The target is a DUF3617 family protein from Alphaproteobacteria. The site is a stretch of beta strands and adjoining loops, where exposed aromatic side chains lie among polar and charged ones.

Target sequence: MRRVLKLVAMVSAGAAVGLPAAAQAPELAMLGTLDKGAWTARIRPDGPTVRLCVRSGQEFIQMRHRQLNCDRFVVDDRAGEVTVQYTCRGHGYGRTSIRREGNRLVQIRSQGTEDGKPFSIDAEARYAGSC

The starting design, a helical minibinder of 87 residues: HHHHHHHPSREQMRQFFENMFEDYVHQLKKRGHDPKEIEKFEEEFDENFDELFEEFLKEMEANGGDPNKLFDIIPKVIEEFYRKKFQ

A model of the two together, with the target as the first chain:
Amino acid sequence: MRRVLKLVAMVSAGAAVGLPAAAQAPELAMLGTLDKGAWTARIRPDGPTVRLCVRSGQEFIQMRHRQLNCDRFVVDDRAGEVTVQYTCRGHGYGRTSIRREGNRLVQIRSQGTEDGKPFSIDAEARYAGSC
Amino acid sequence: HHHHHHHPSREQMRQFFENMFEDYVHQLKKRGHDPKEIEKFEEEFDENFDELFEEFLKEMEANGGDPNKLFDIIPKVIEEFYRKKFQ
Repeated sequence: MRRVLKLVAMVSAGAAVGLPAAAQAPELAMLGTLDKGAWTARIRPDGPTVRLCVRSGQEFIQMRHRQLNCDRFVVDDRAGEVTVQYTCRGHGYGRTSIRREGNRLVQIRSQGTEDGKPFSIDAEARYAGSC
Repeated sequence: HHHHHHHPSREQMRQFFENMFEDYVHQLKKRGHDPKEIEKFEEEFDENFDELFEEFLKEMEANGGDPNKLFDIIPKVIEEFYRKKFQ
């Protein structure tokens, strides 16, 4: 019963929205100011480093759901900090805040669940060159 | 100097509510809850969805519609419902 209801919720069918670039400010514009290339994210306090290839800056949003197409909702979209909530049907959800400290340095907080397990990430990401 | 807060649509809130319920079910499975109990909980959620969703919307409204509260309020509503049915 519930699986059928989940299938009927085809919210993503209309998600491919082409915004006219000349008519309005781009969503998550702060992320677009980040230098493109390889970045390393160091997870606190003694966690691993994660390498990401950054093109739009939005690659930091889904650190635990990196290869999933998820539904996103922009909660806060300021010049210095953005917050995005996302859900990945069948795989969990997350809330990610990204604070810009420079075009090559961000602070990331992300928390939610991944396949039924809670996660909490507090990371510093730095530009590290070309991919 | 205003925050650009986007208020989620009713449909977006429904999607989050349904998806986070599915995640709660995954958590129950990971904790080793009885599969028959989980199946019954899913059936009860479906049967009571409109009431639960309206309770969620009421809680959101009481919090000023603040989207930062979604991830606090949704689990609270779902967890209270589970307790009522199986505690």

All structures and binding outcomes here are computational estimates, and none has been measured. Each candidate is compared with the baseline, the best design so far, and its mutations carry forward only if it improves on that design.

The first candidate is Asp23Trp in helix 1, where the aspartate rests against target Tyr93 and hydrogen-bonds to target Thr113. The predicted effect is a looser hold on the target. No reliable bound structure emerges, but losing a small hydrogen-bond acceptor is a plausible cause.

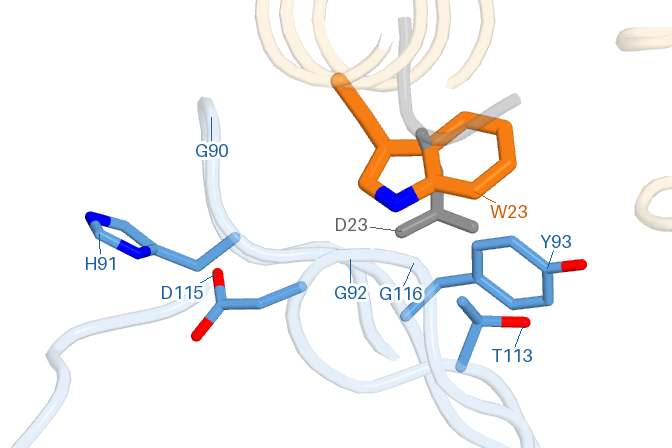
Asp23Trp, with the old side chain gray, the new one orange, and target residues including Tyr93 and Thr113 blue. Throughout, dashed lines are the polar contacts of just the one model drawn; the text goes by what most predictions agree on, which may be fewer bonds.

Gln15Asp, also in helix 1, replaces a glutamine that only grazes target Asp71. Following this mutation, the binder is predicted to bind about as strongly as before. The aspartate finds no lasting partner, and the glutamine probably contributes little to begin with.

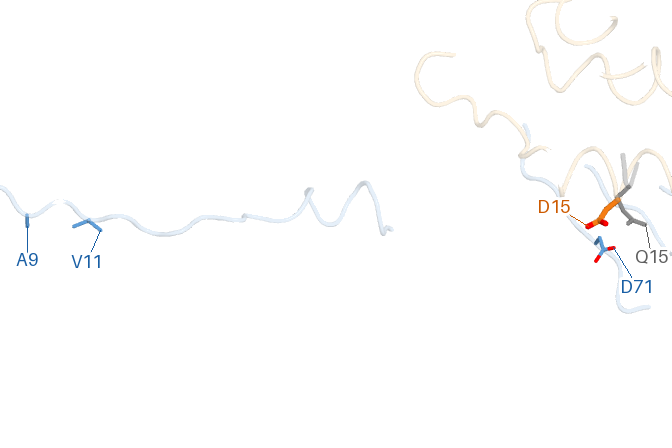
Gln15Asp with target Ala9, Val11 and Asp71.

Lys29Asp reverses a helix 1 charge that has no consistent contact with the target. If it is made, binding is expected to be comparable. The aspartate stays clear too, suggesting that this position lies outside the interface.

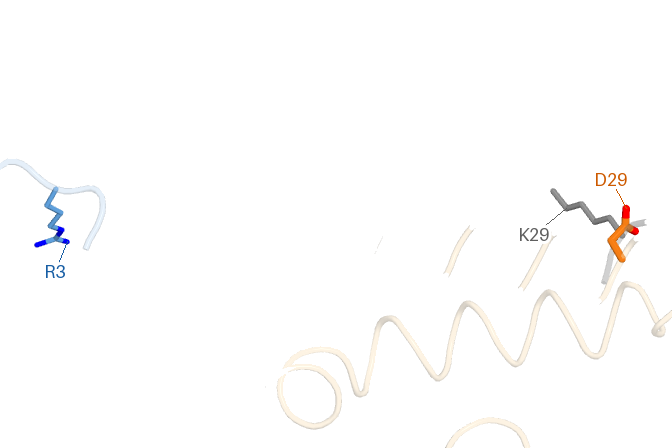
Lys29Asp with target Arg3.

Phe21Pro in helix 1 and Glu42His in helix 2 replace two residues that both lean on target Arg2. The modelled hold is looser. The complex is too uncertain to read contacts from. Proline could disrupt the helix, but its effect cannot be separated from the histidine's.

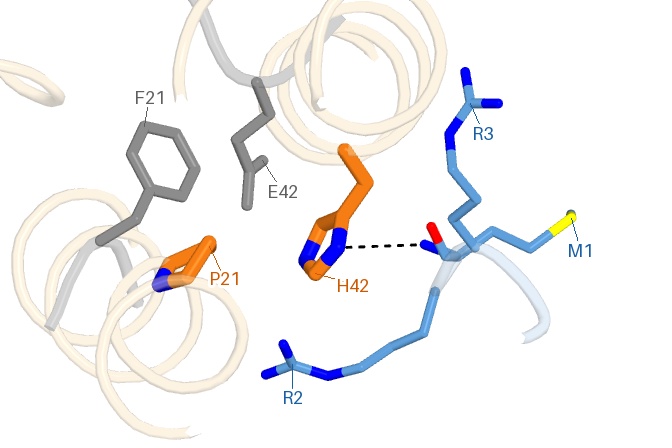
Phe21Pro and Glu42His with target Met1, Arg2 and Arg3.

Phe16Leu changes a helix 1 ring that nestles against target Phe73, Gln85, Tyr86 and Thr87. With leucine there, the binder is predicted to bind more weakly. Its placement is uncertain, but a smaller, branched side chain presumably covers this patch less well than a flat ring.

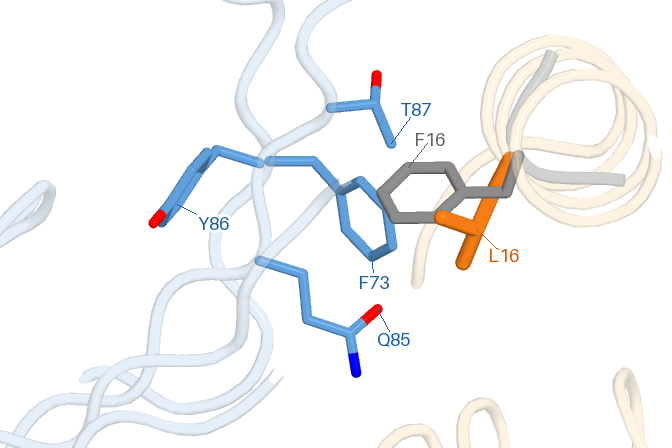
Phe16Leu with target Phe73, Gln85, Tyr86 and Thr87.

Asn19Trp, a turn further along, replaces an amide that touches and hydrogen-bonds to target Thr87. Binding is expected to be poorer. There is no dependable pose to inspect, though tryptophan probably cannot reproduce that close polar fit.

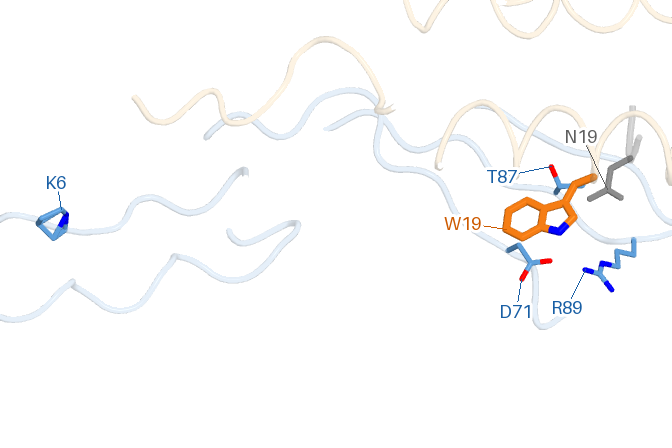
Asn19Trp with target Lys6, Asp71, Thr87 and Arg89.

Leu70Ala and Phe71Asp come together in helix 3. The leucine just brushes target Gln85, while the phenylalanine lies across target Gln85, Tyr93, Gly94 and Arg95. The predicted hold is looser, with no well-defined bound arrangement. Putting a charge on a previously covered surface may be costly, and trimming the leucine could also matter.

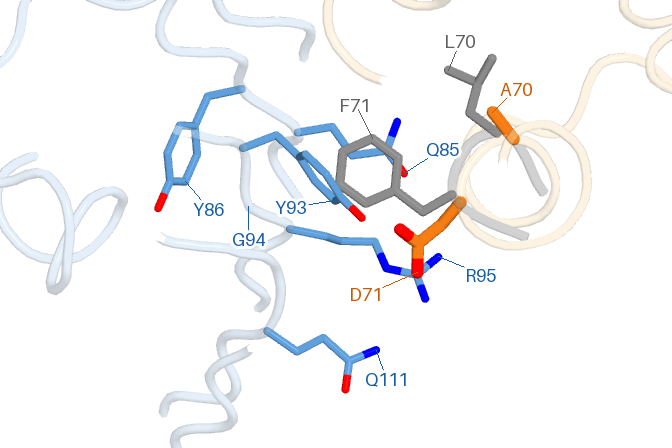
Leu70Ala and Phe71Asp, overlaid on the baseline pose, with target Gln85, Tyr93, Gly94 and Arg95.

The next candidate pairs His5Leu in the N-terminal loop with Glu42Arg in helix 2. The histidine has no regular target partner, and the glutamate sits against target Arg2. Following these mutations, the binder is predicted to bind far more strongly, and this becomes the baseline.

Binder Leu5 now meets target Asp76, while binder Arg42 makes no persistent target contact. Binder His4 gains a hydrogen bond to target Asp76, and binder His6 leaves target Phe73 for Val75, adding a backbone-to-backbone hydrogen bond. Binder Phe16 and Pro67 lose contact with target Gln85 and Phe73, respectively. The loop seems to settle along the target strand, which could explain the gain, though neither mutation can be credited alone.

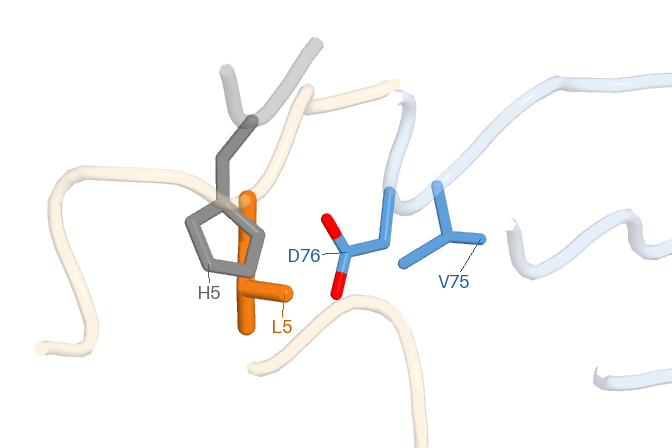
His5Leu with target Val75 and Asp76.

Phe16Lys replaces the ring that, in this baseline, contacts target Phe73 and Thr87. If it is made, binding is expected to be much poorer. Lysine keeps only the Phe73 contact, which binder His6 also regains. Taken with the leucine result, this suggests that the patch prefers a broad aromatic surface.

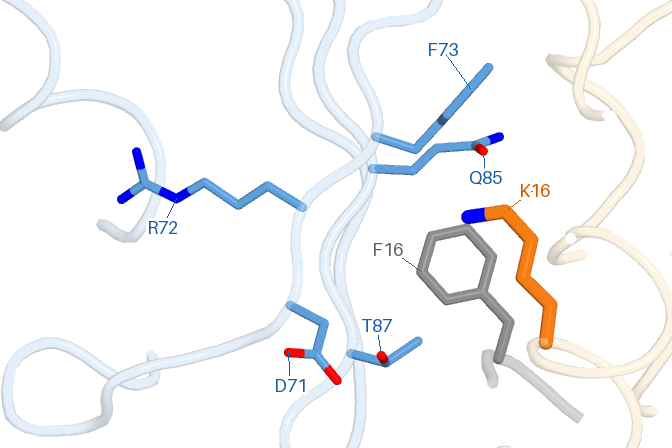
Phe16Lys with target Phe73, Gln85 and Thr87.

Asp23Leu removes a carboxylate that now sits against target Gly92 and hydrogen-bonds to its backbone. The computed hold is far looser, and the binder cannot be placed reliably. Leucine is much nearer aspartate's size than tryptophan is, so lost hydrogen bonding is a likelier common cause than bulk.

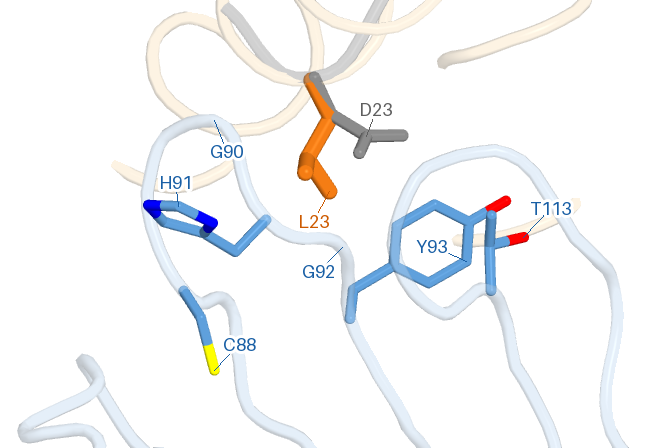
Asp23Leu, overlaid on the baseline pose, with target Gly90, His91, Gly92 and Tyr93.

Leu5Tyr comes with Pro67Leu. The loop leucine touches target Asp76, while the helix 3 proline rests on target Val75 and hydrogen-bonds through its backbone to target Gln85. Following both, the binder is predicted to bind far more weakly.

The tyrosine still reaches Asp76, but binder Leu67 trades the proline's contacts for target Phe73. Binder His6 shifts from target Val75 to Phe73 and Val74, and binder His4 and Asn19 lose their hydrogen bonds to target Asp76 and Arg89. Either larger side chain might be displacing its neighbors.

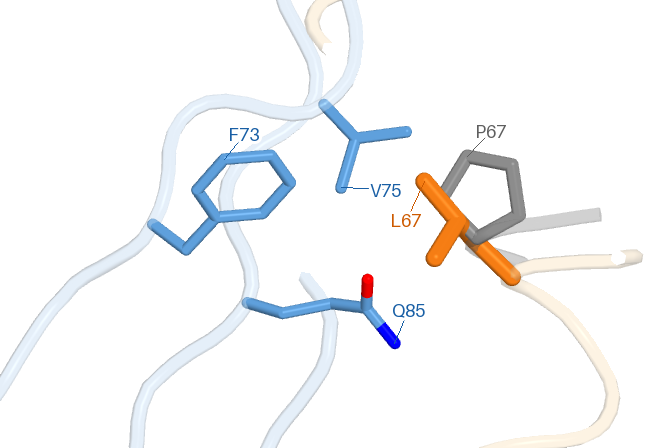
Pro67Leu with target Phe73, Val75 and Gln85.

Leu70Ser and Phe71Tyr revisit helix 3, where the leucine skims target Gln85 and the ring now covers target Gln85, Tyr86, Thr87, Tyr93 and Gly94. Binding is expected to be much poorer, and no trustworthy pose results. The tyrosine hydroxyl may be hard to accommodate, or serine may undermine the binder's own packing.

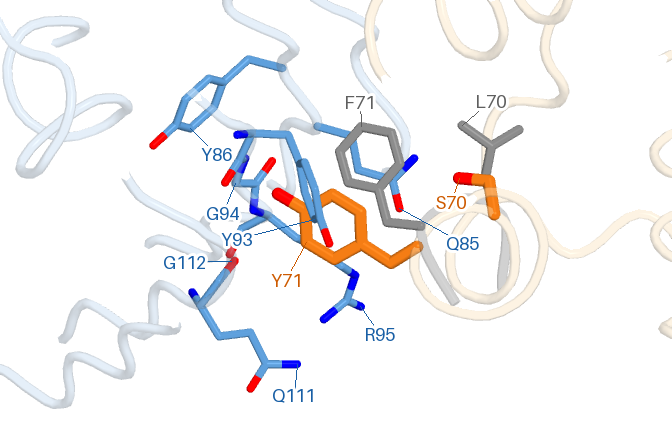
Leu70Ser and Phe71Tyr, overlaid on the baseline pose, with target Gln85, Tyr86, Tyr93 and Gly94.

His7Tyr changes a loop residue in glancing contact with target Phe73. The predicted hold is neither tighter nor looser. Tyrosine makes the same marginal contact, so its larger ring apparently adds little.

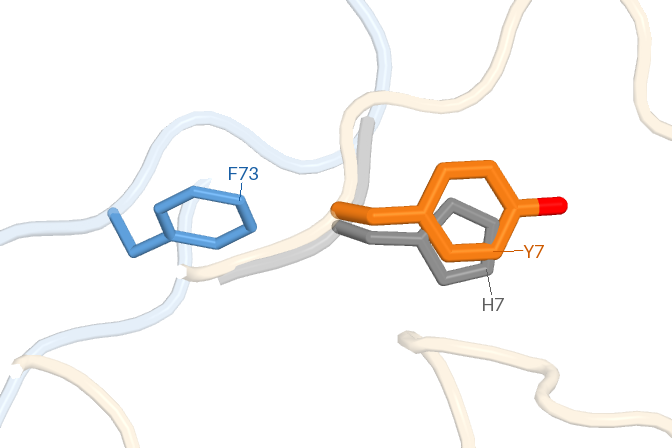
His7Tyr with target Phe73.

Glu22Pro replaces a helix 1 glutamate that lies against target Arg89 and forms a salt bridge with it. Following this mutation, modelled binding is weaker. Proline still touches the arginine, and some new packing appears elsewhere, but this probably cannot repay the lost charge pair and possible helix strain.

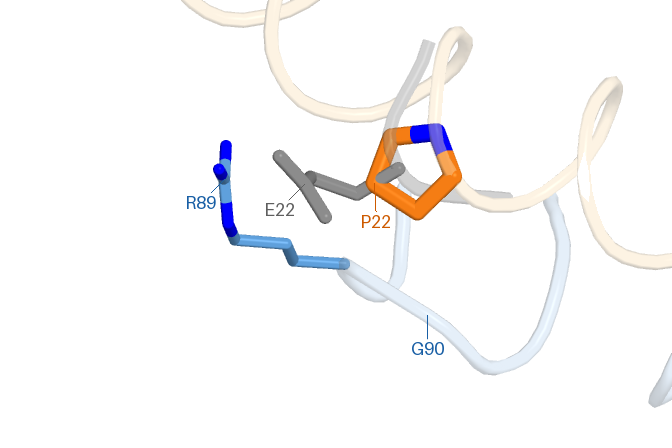
Glu22Pro with target Arg89 and Gly90.

Gln15Arg changes the glutamine that now lightly brushes target Asp71 and Arg89. If it is made, binding is expected to be far better, so it joins the baseline. Arginine lies against target Asp71 and forms a salt bridge with it. Among other shifts, binder Leu5 and Phe16 pick up target Val75 and Arg72, respectively, while binder Asn19 loses its hydrogen bond to target Arg89. Reach and positive charge likely explain why arginine helps where aspartate makes no difference.

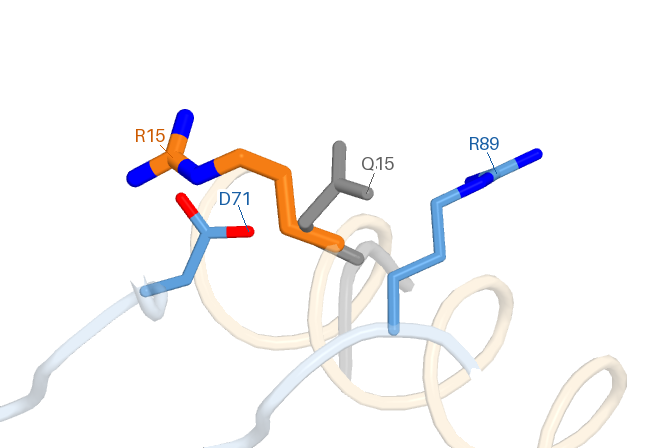
Gln15Arg with target Asp71 and Arg89.

Phe71Leu, with binder Leu70 left intact, replaces the ring now contacting target Gln85, Thr87, Tyr93, Gly94 and Arg95. The predicted hold is tighter, and the mutation is kept. Leucine retains all those partners except Thr87, and binder Asn19 regains its hydrogen bond to target Arg89, although binder Leu5, His6 and Gln12 give up some contact. These trades do not clearly explain the gain, but a compact nonpolar side chain may seat more easily here.

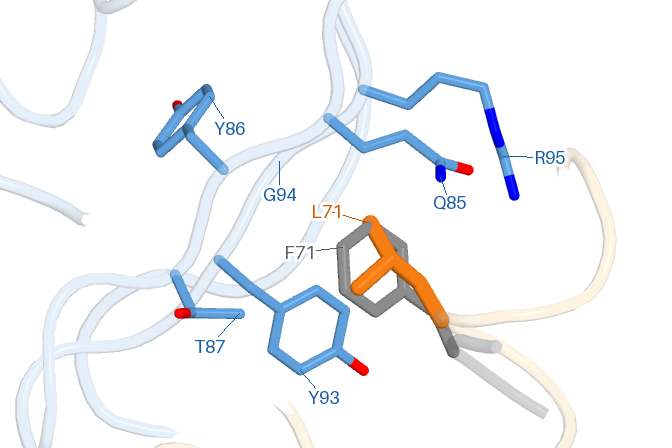
Phe71Leu with target Gln85, Thr87, Tyr93, Gly94 and Arg95.

The best design overall carries His5Leu, Gln15Arg, Glu42Arg and Phe71Leu, and is predicted to bind far better than the start.

Final sequence: HHHHLHHPSREQMRRFFENMFEDYVHQLKKRGHDPKEIEKFREEFDENFDELFEEFLKEMEANGGDPNKLLDIIPKVIEEFYRKKFQ

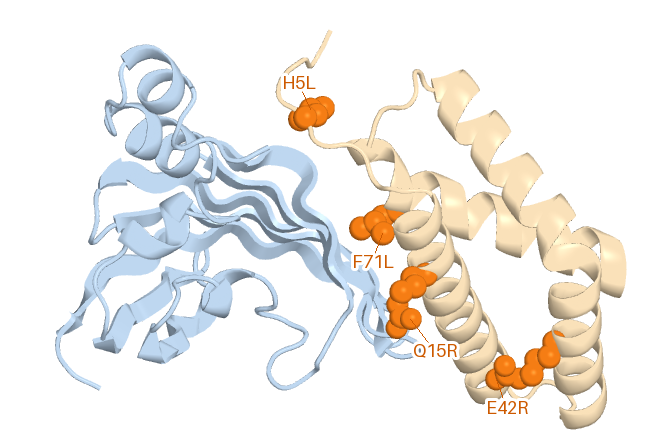
The final complex, with the target pale blue, the binder pale orange, and side chains that differ from the start as orange spheres.

For this target, the predictions favor a nonpolar center bordered by matched polar groups. The binder's center needs an aromatic ring at 16 against target Phe73 and Thr87, and a nonpolar side chain at 71, preferably leucine, over target Tyr93 and Gly94. Binder Pro67 and Leu70 look worth keeping, as does Leu5 in a loop running along target Val75 and Asp76, though the evidence for these, and for binder Arg42, comes from paired mutations.

Along helix 1, the favored residues are arginine at 15 for target Asp71, asparagine at 19 for target Thr87, glutamate at 22 for target Arg89, and aspartate at 23 for the target backbone from Gly90 to Gly92. Binder positions 7 and 29 tolerate the swaps tried. The predictions argue against putting charge in the nonpolar center, replacing small hydrogen-bonding residues with hydrophobic ones, or introducing proline into the middle of helix 1.